# Interface edits in a minibinder designed against GsiA

The starting design is a 67-residue, three-helix minibinder that sits mainly through its first two helices on the bacterial glutathione import ATP-binding protein GsiA.

Target sequence: MQPVLKVQSLNKSYTSRQGLLRRRSMQVLRDVSFALAPGQTLAIIGETGSGKSTLAKVLAGADMADSGQILLNGQIVEDAGIRNHDCRTIRLIFQDPTRSLNPGLTIGDMLDDCLQYNTELTEEQRYKKIRITLSRVGLLGEHIDYYPHMFSGGQLQRVALARALILDPKVLVLDEALSSLDPSVRAQTVNLLLELQAATGLAYVLITHHLSLVRHMSDEILVLNRGKVVEYGETERVFNTPKSKTMQKLLSA

Starting binder sequence: MRKTSEERLRAQVRYAIYVAKVALADDPDPTFEDLFEAALEYLRFVLVNHPEVERRLREILREEMRR

Folding the sequences together gives this model.
Amino acid sequence: MQPVLKVQSLNKSYTSRQGLLRRRSMQVLRDVSFALAPGQTLAIIGETGSGKSTLAKVLAGADMADSGQILLNGQIVEDAGIRNHDCRTIRLIFQDPTRSLNPGLTIGDMLDDCLQYNTELTEEQRYKKIRITLSRVGLLGEHIDYYPHMFSGGQLQRVALARALILDPKVLVLDEALSSLDPSVRAQTVNLLLELQAATGLAYVLITHHLSLVRHMSDEILVLNRGKVVEYGETERVFNTPKSKTMQKLLSA
Amino acid sequence: MRKTSEERLRAQVRYAIYVAKVALADDPDPTFEDLFEAALEYLRFVLVNHPEVERRLREILREEMRR
């Protein structure tokens, strides 16, 4: 079976200042490799500073790796830090909806911007697409004319999901996207994500510190420590027979 | 009332600059390039990562940062 996402030997460093004239290179991703099948969920876990968020940004195209390859449906989309900009296939959801939603625009305008810049749809076709997408995330068509302040926090999460889904991606990266939700909203959002996955074959990269969520939603786990993959395998095996010290520590905490 | 496509794009860029300034609040002296790249990161995440549209976004971002 061909994976929807394949990552081969990704490396990434950042340069930081250690004073007025000094710079220091810090390697954040170190030879990271994995694959994700259609309709599956890969959880990426690790301690703070392990490289999880950097990996999320690189996968989504918000940042570039220094070296390695990213393949989507067998086609190279990033090689040696050069990205073929197929921005429609992998989309990222942030934890904080306020950061991602412009308070000066309606949610319809924000969704329309995504469609207008990335598709050849007519205005009428974009309007219909927006309304369908809002319905898929459990919002109403009339919400198209609402500004962010007119929504509850749980509804804003659904708006963020709608924006991620509007271009019909193959992979959705959830970078601590469920962590701040109260338990009932989180459960509803998890159920919606699982329904969308079953219905469309959407694949997820789930980055979270909540191990119960990882066990519930994921098919495989990738454990990061200081930018390196220290364990990678089937979710139930990793929970029942953890091989890495990192995973053993996370499970005993 | 609906804004024109250009007005909406500029509104997105202005907000991206605001988000970038907040993200860099701990830096006492962020450079033009630091703010530019942080704002572009926001735009790539939430709006567009298409090469031709990105070129236009970069042009508008430079214009708005100099105002």

Binder helix 1 runs past target Asn102 and Leu105 to an acidic patch formed by Asp109, Asp112 and Asp113. Helix 2 covers target Ala62, Leu92 and Phe94, while helix 3 touches target His85 and Tyr117. All structures and effects described here are computed predictions, not measurements. Each mutant is made from and compared with the running best, initially the starting design.

## 1. R8K/Y42L

Binder Arg8 forms salt bridges with the target's acidic patch, and binder Tyr42 rests against target Ser100. Replacing both gives a large predicted loss. The mutant cannot be placed reliably, so its contacts are unknown. Lysine may span the aspartates less well than arginine's broad guanidinium group, but either edit could be responsible.

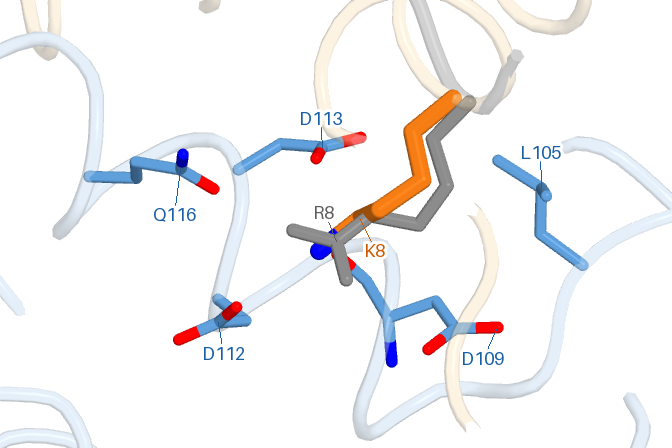
R8K laid onto the starting pose, with the old side chain gray, the new one orange and target residues, including Asp109, Asp112 and Asp113, blue. The close-ups each come from a single predicted structure, whose polar contacts are dashed; some don't hold up in repeat predictions, and the text doesn't count them.

## 2. L9P/F45D

Binder Leu9 touches target Tyr117, while binder Phe45 lies against target Lys57, Ala62, Leu92 and Phe94. The predicted loss is large, and no dependable pose emerges. Proline probably disrupts helix 1, and aspartate would bring charge onto a largely nonpolar surface.

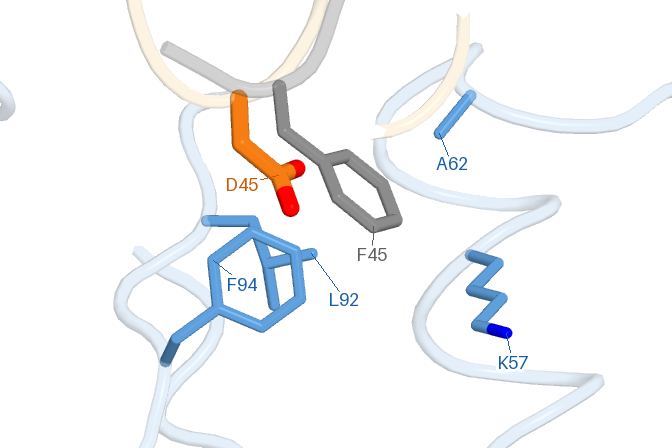
F45D laid onto the starting pose beside target Lys57, Ala62, Leu92 and Phe94.

## 3. K3L/R8N

These edits replace binder Lys3, a loop residue touching target Leu105, and the salt-bridging Arg8. A predicted loss follows, again with uncertain placement. Asparagine is short and neutral, so weaker pairing with the acidic patch is plausible, although K3L may contribute.

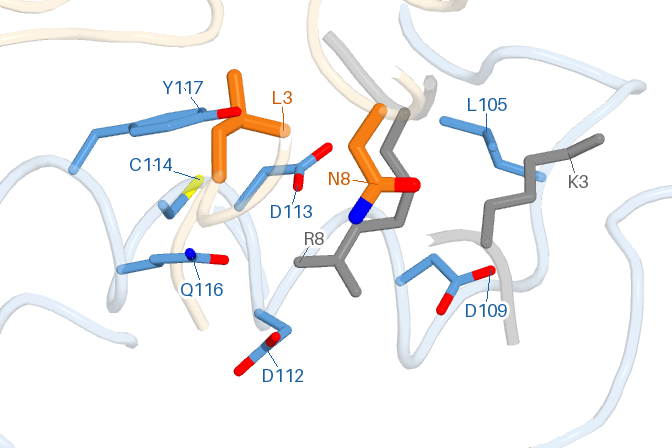
K3L/R8N laid onto the starting pose near target Leu105, Asp109, Asp112 and Asp113.

## 4. Q12L/V46W

Binder Gln12 touches target Leu105 and hydrogen-bonds to Asp113, and binder Val46 sits against target Arg163. Together the edits produce a large predicted loss. There is no trustworthy pose to inspect, but leucine's side chain cannot keep the hydrogen bond, and tryptophan may be too bulky for valine's site.

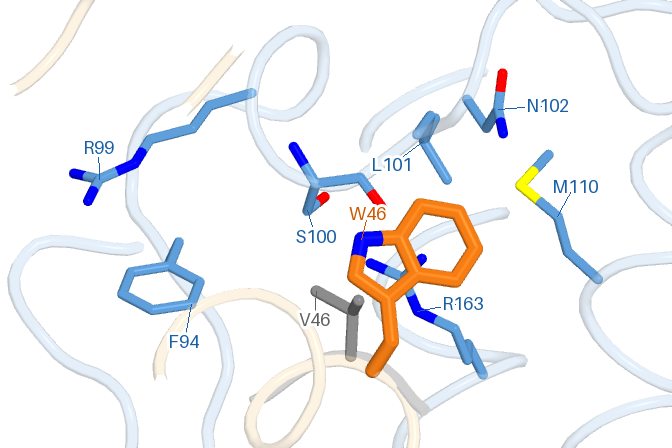
V46W laid onto the starting pose among target Phe94, Ser100 and Arg163.

## 5. S5K

Binder Ser5, early in helix 1, hydrogen-bonds to target Gln116. Lysine brings a predicted gain, and S5K is carried forward in the running best. Lys5 lies along both Gln116 and Tyr117 of the target, suggesting that its longer reach helps, perhaps aided by positive charge near the acidic patch. Elsewhere, binder Val48 gains contact with target Arg88, and binder His50 with target Tyr117.

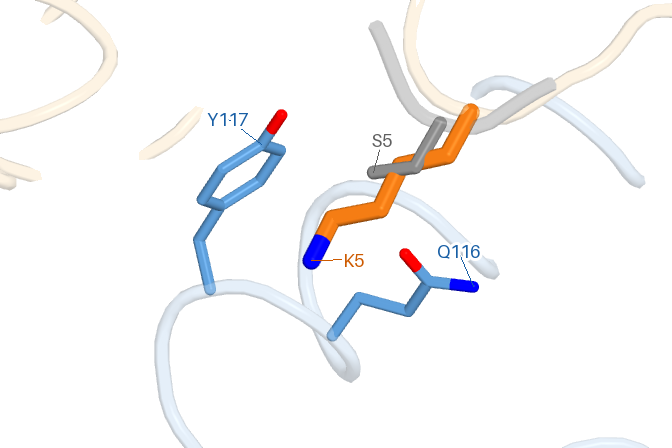
S5K beside target Gln116 and Tyr117.

## 6. V48G

Binder Val48, in the loop after helix 2, nestles against target Cys87, Arg88 and Asn118. Removing its side chain causes a predicted loss. Glycine only grazes target Cys87, Arg91 and Asn118, and binder Ala11 and His50 stop packing against target Leu105 and Tyr117, respectively. Reduced packing is the likely cost in this background.

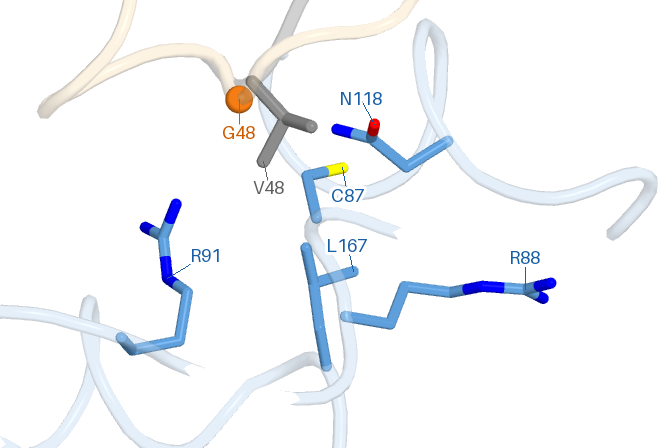
V48G near target Cys87, Arg88, Arg91 and Asn118.

## 7. K5M/F45N

In the running best, Lys5 contacts target Gln116 and Tyr117. Binder Phe45 touches target Leu92, Phe94 and Ser100, and its backbone hydrogen-bonds to target Arg91. The result is a predicted loss. Met5 keeps lysine's partners, while Asn45 gives up Ser100 but adds a hydrogen bond to the Leu92 backbone. With so much preserved, the cause is unclear; lost charge at position 5 and added polarity at 45 are both candidates.

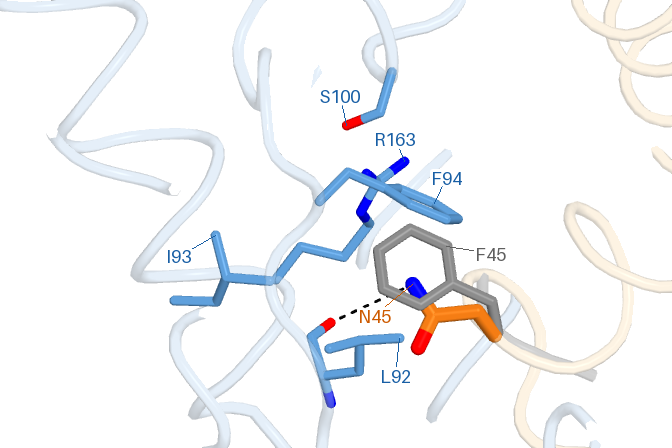
F45N against target Leu92, Phe94 and Ser100.

## 8. R8H/H50W

Binder Arg8 pairs with the target aspartates, and His50 in the binder loop touches target Tyr117. This combination shows a predicted loss. His8 contacts target Asp109 and hydrogen-bonds to Asp113 but forms no salt bridges, whereas Trp50 stays on Tyr117. The missing charge pairing probably matters, though this mutant does not separate the edits.

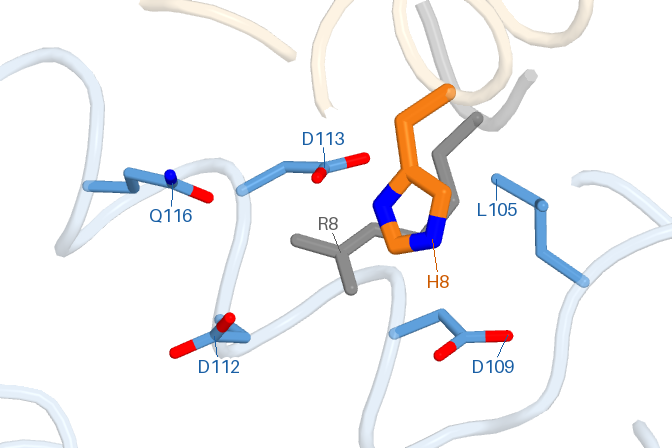
R8H facing target Asp109, Asp112 and Asp113.

## 9. V46D/V53L

Binder Val46 touches target Arg163, and Val53 on binder helix 3 touches target Tyr117. A large predicted loss results. It comes despite new salt bridges from Asp46 to target Arg91 and Arg163, which may not repay the cost of stripping water from a carboxylate. Leu53 also has no consistent target contact and may share responsibility.

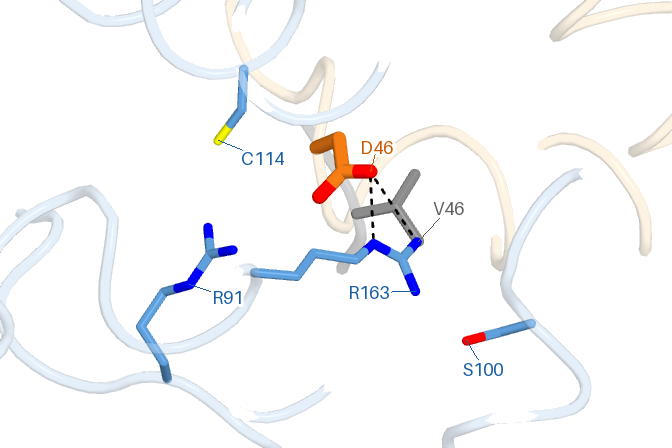
V46D among target Arg91, Cys114 and Arg163.

## 10. R8H

Here binder Arg8, the partner of the acidic patch, is replaced alone. The outcome is a predicted loss. Histidine again hydrogen-bonds to target Asp113, but the salt bridges and the contact with target Asp112 disappear. R8H is thus unfavorable even without H50W, probably because a shorter, mostly neutral ring complements clustered negative charge poorly.

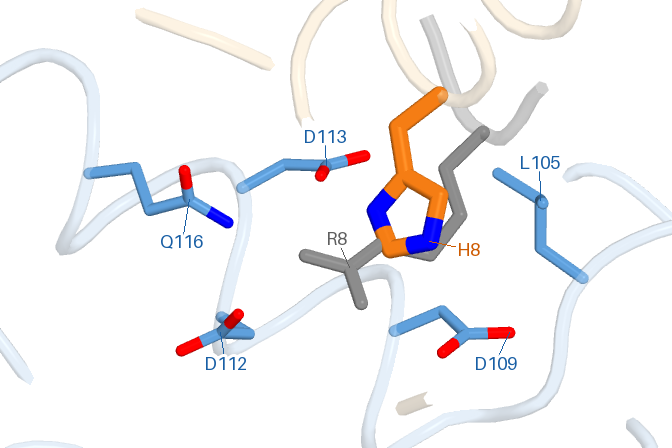
R8H with target Leu105, Asp109, Asp112, Asp113 and Gln116.

## 11. F45S/H50E

Binder Phe45 covers target Leu92, Phe94 and Ser100, while binder His50 meets target Tyr117. The prediction is essentially unchanged, and neither edit is kept. Ser45 touches only Phe94, Glu50 brushes target Tyr117 and Asn118, and binder Tyr15 gains a hydrogen bond to the target Arg99 backbone. The ring at position 45 appears dispensable, unless the other changes offset its removal.

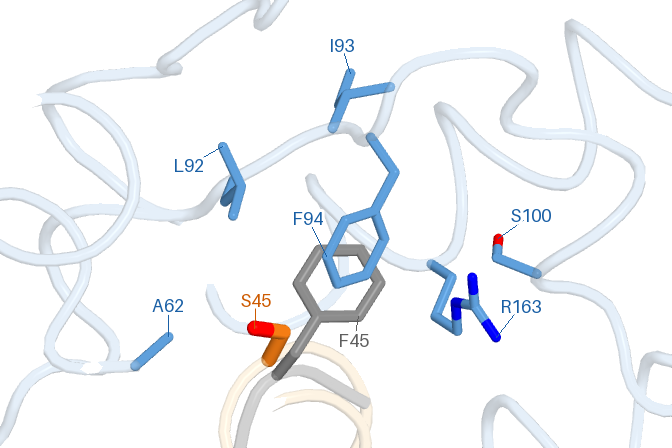
F45S near target Leu92, Phe94 and Ser100.

## 12. K5Y

Tyrosine replaces binder Lys5, which lies along target Gln116 and Tyr117. This single edit causes a large predicted loss. Tyr5 keeps both neighbors, but binder Arg8, Leu47 and His50 lose packing against target Asp112, Asp113 and Tyr117, respectively. Reach alone seems insufficient at position 5, where lysine's charge or flexibility probably counts too.

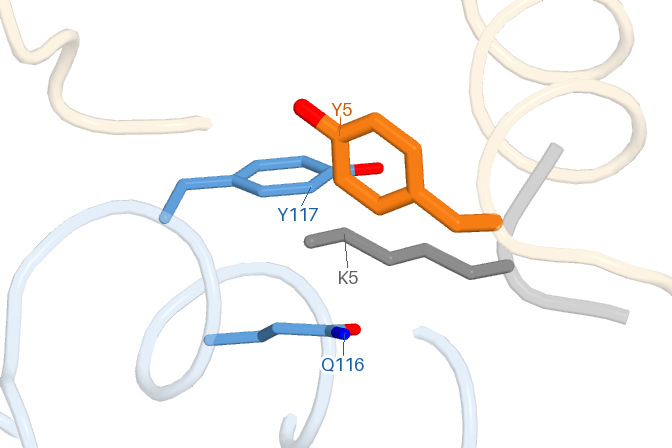
K5Y beside target Gln116 and Tyr117.

## 13. E41S/F45V

Binder Glu41 touches target Lys57 and Ala62 but lies near the like-charged target Asp63, and binder Phe45 rests on target Leu92, Phe94 and Ser100. The pair yields a predicted gain and joins S5K in the running best. Ser41 hydrogen-bonds to the Ala62 backbone, Val45 retains Leu92 and Phe94, and binder Tyr42 now reaches Phe94 as well. Relieved repulsion and a more compact nonpolar fit may both contribute.

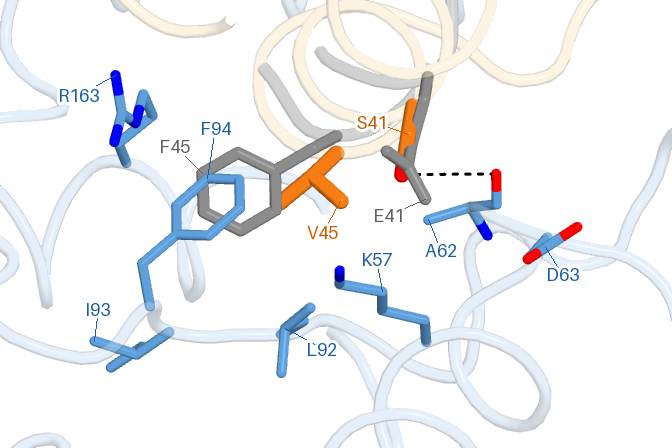
E41S/F45V with target Lys57, Ala62, Asp63, Leu92 and Phe94.

## 14. Q12N/V48G

Binder Gln12 contacts target Leu105 and hydrogen-bonds to Asp113, while binder Val48 now touches target Asn118. Shortening both gives a predicted gain, so both edits are carried forward. Asn12 keeps the hydrogen bond without touching Leu105, and Gly48 skims target Arg91 and Asn118. These contacts do not explain the gain. V48G alone is unfavorable in mutant 6, but the background has since changed, so Q12N cannot take sole credit.

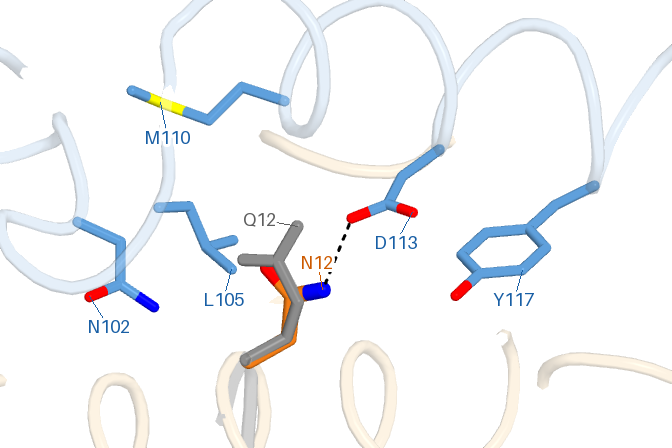
Q12N near target Asn102, Leu105 and Asp113.

## 15. R2V

Arg2, in the binder's N-terminal loop, has no persistent contact with the target. Valine leaves the prediction about level and is not adopted. It finds no stable partner either, consistent with a position outside the interface.

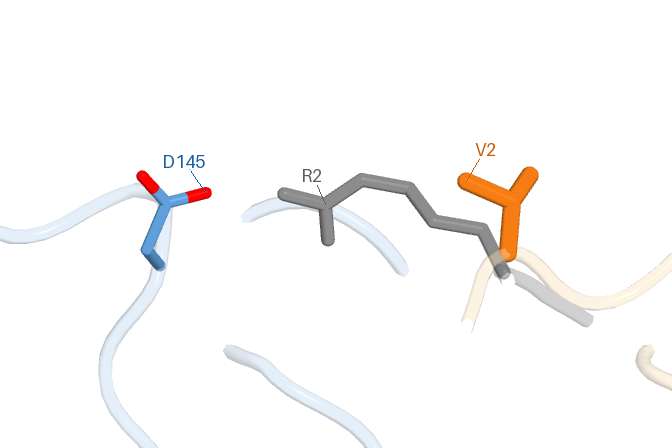
R2V with target Asp145.

## 16. Y42E/R44S

Binder Tyr42 lies against target Phe94 and Ser100 and hydrogen-bonds to the Ser100 backbone. Binder Arg44 touches target Ala62 and bonds to its backbone. Editing both leads to a large predicted loss. Glu42 and Ser44 still touch Ser100 and Ala62, respectively, but the hydrogen bonds and the packing against Phe94 vanish, which probably loosens helix 2 on the target.

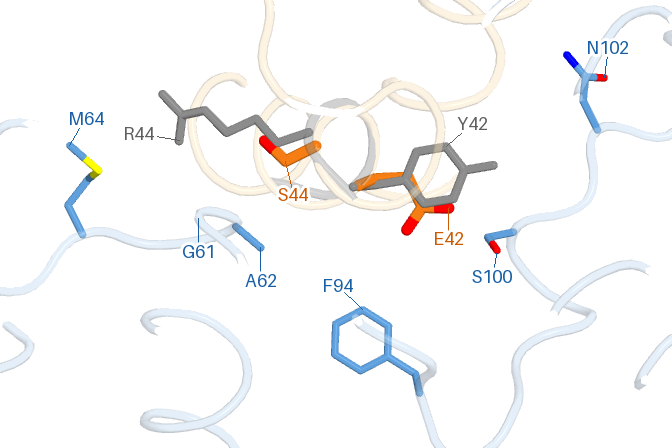
Y42E/R44S beside target Ala62, Phe94 and Ser100.

## 17. V45D/N49F

Binder Val45 sits on target Leu92 and Phe94, while binder Asn49 makes only glancing contact with target Gly61, Met64, His85 and Asn118. The mutant suffers a large predicted loss. Phe49 settles against His85, but Asp45 leaves the nonpolar pair and keeps only its backbone hydrogen bond to target Arg91. As in mutant 2, charge at position 45 is a likely cause, though it is not tested alone.

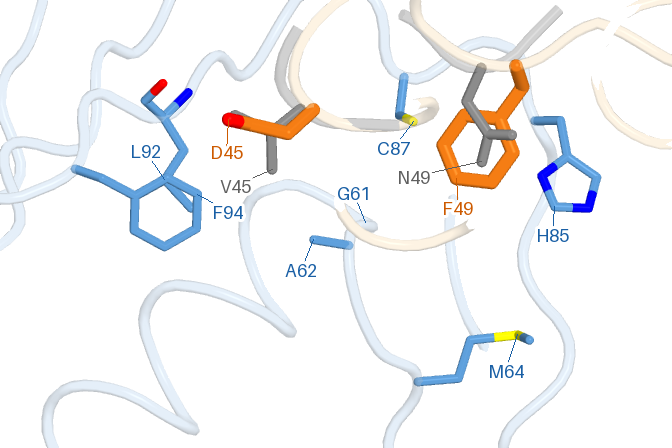
V45D/N49F near target His85, Leu92 and Phe94.

## 18. G48V/P51D

Binder Gly48 lightly touches target Arg91 and Asn118, and Pro51 on binder helix 3 rests against target His85. Neither a clear gain nor a loss is predicted, and the running best stands. Val48 contacts target Tyr117 and Asn118, whereas Asp51 has no lasting partner. The effects may cancel, or both may be small.

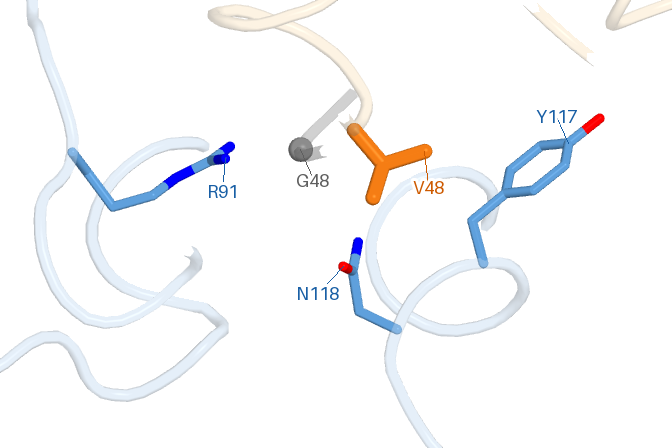
G48V beside target Arg91, Tyr117 and Asn118.

## The overall best design

Mutant 14 is the overall best. It carries S5K/Q12N/E41S/F45V/V48G and shows a large predicted gain over the start, with a confidently modelled interface.

Final binder sequence: MRKTKEERLRANVRYAIYVAKVALADDPDPTFEDLFEAALSYLRVVLGNHPEVERRLREILREEMRR

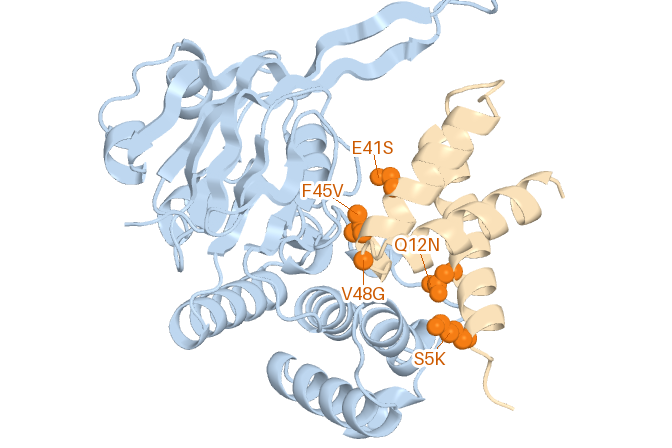
The final complex, with the target pale blue, the binder pale orange and side chains that differ from the start as orange spheres.

## What the predictions favor against GsiA

On binder helix 1, the predictions favor long, positively charged side chains: arginine at position 8 for target Asp109, Asp112 and Asp113, and lysine at 5 along target Gln116 and Tyr117. Both preferences are supported by single edits. An amide at 12 supplies a hydrogen bond to target Asp113, and binder Tyr15, never edited, lies against target Asn102 and Pro103.

On binder helix 2, the evidence comes from paired edits and is less direct. It favors a small, neutral polar residue at 41 near target Asp63, tyrosine at 42 against target Phe94 and Ser100, and arginine at 44 beside target Ala62. Compact nonpolar residues suit 45, over target Leu92 and Phe94, and 46, against target Arg163. Binder position 2 appears tolerant, while the preference at 48 seems to depend on context.

The predictions disfavor histidine at binder position 8 and tyrosine at 5. More tentatively, they argue against acidic residues at 42, 45 and 46, tryptophan at 46 and proline within helix 1.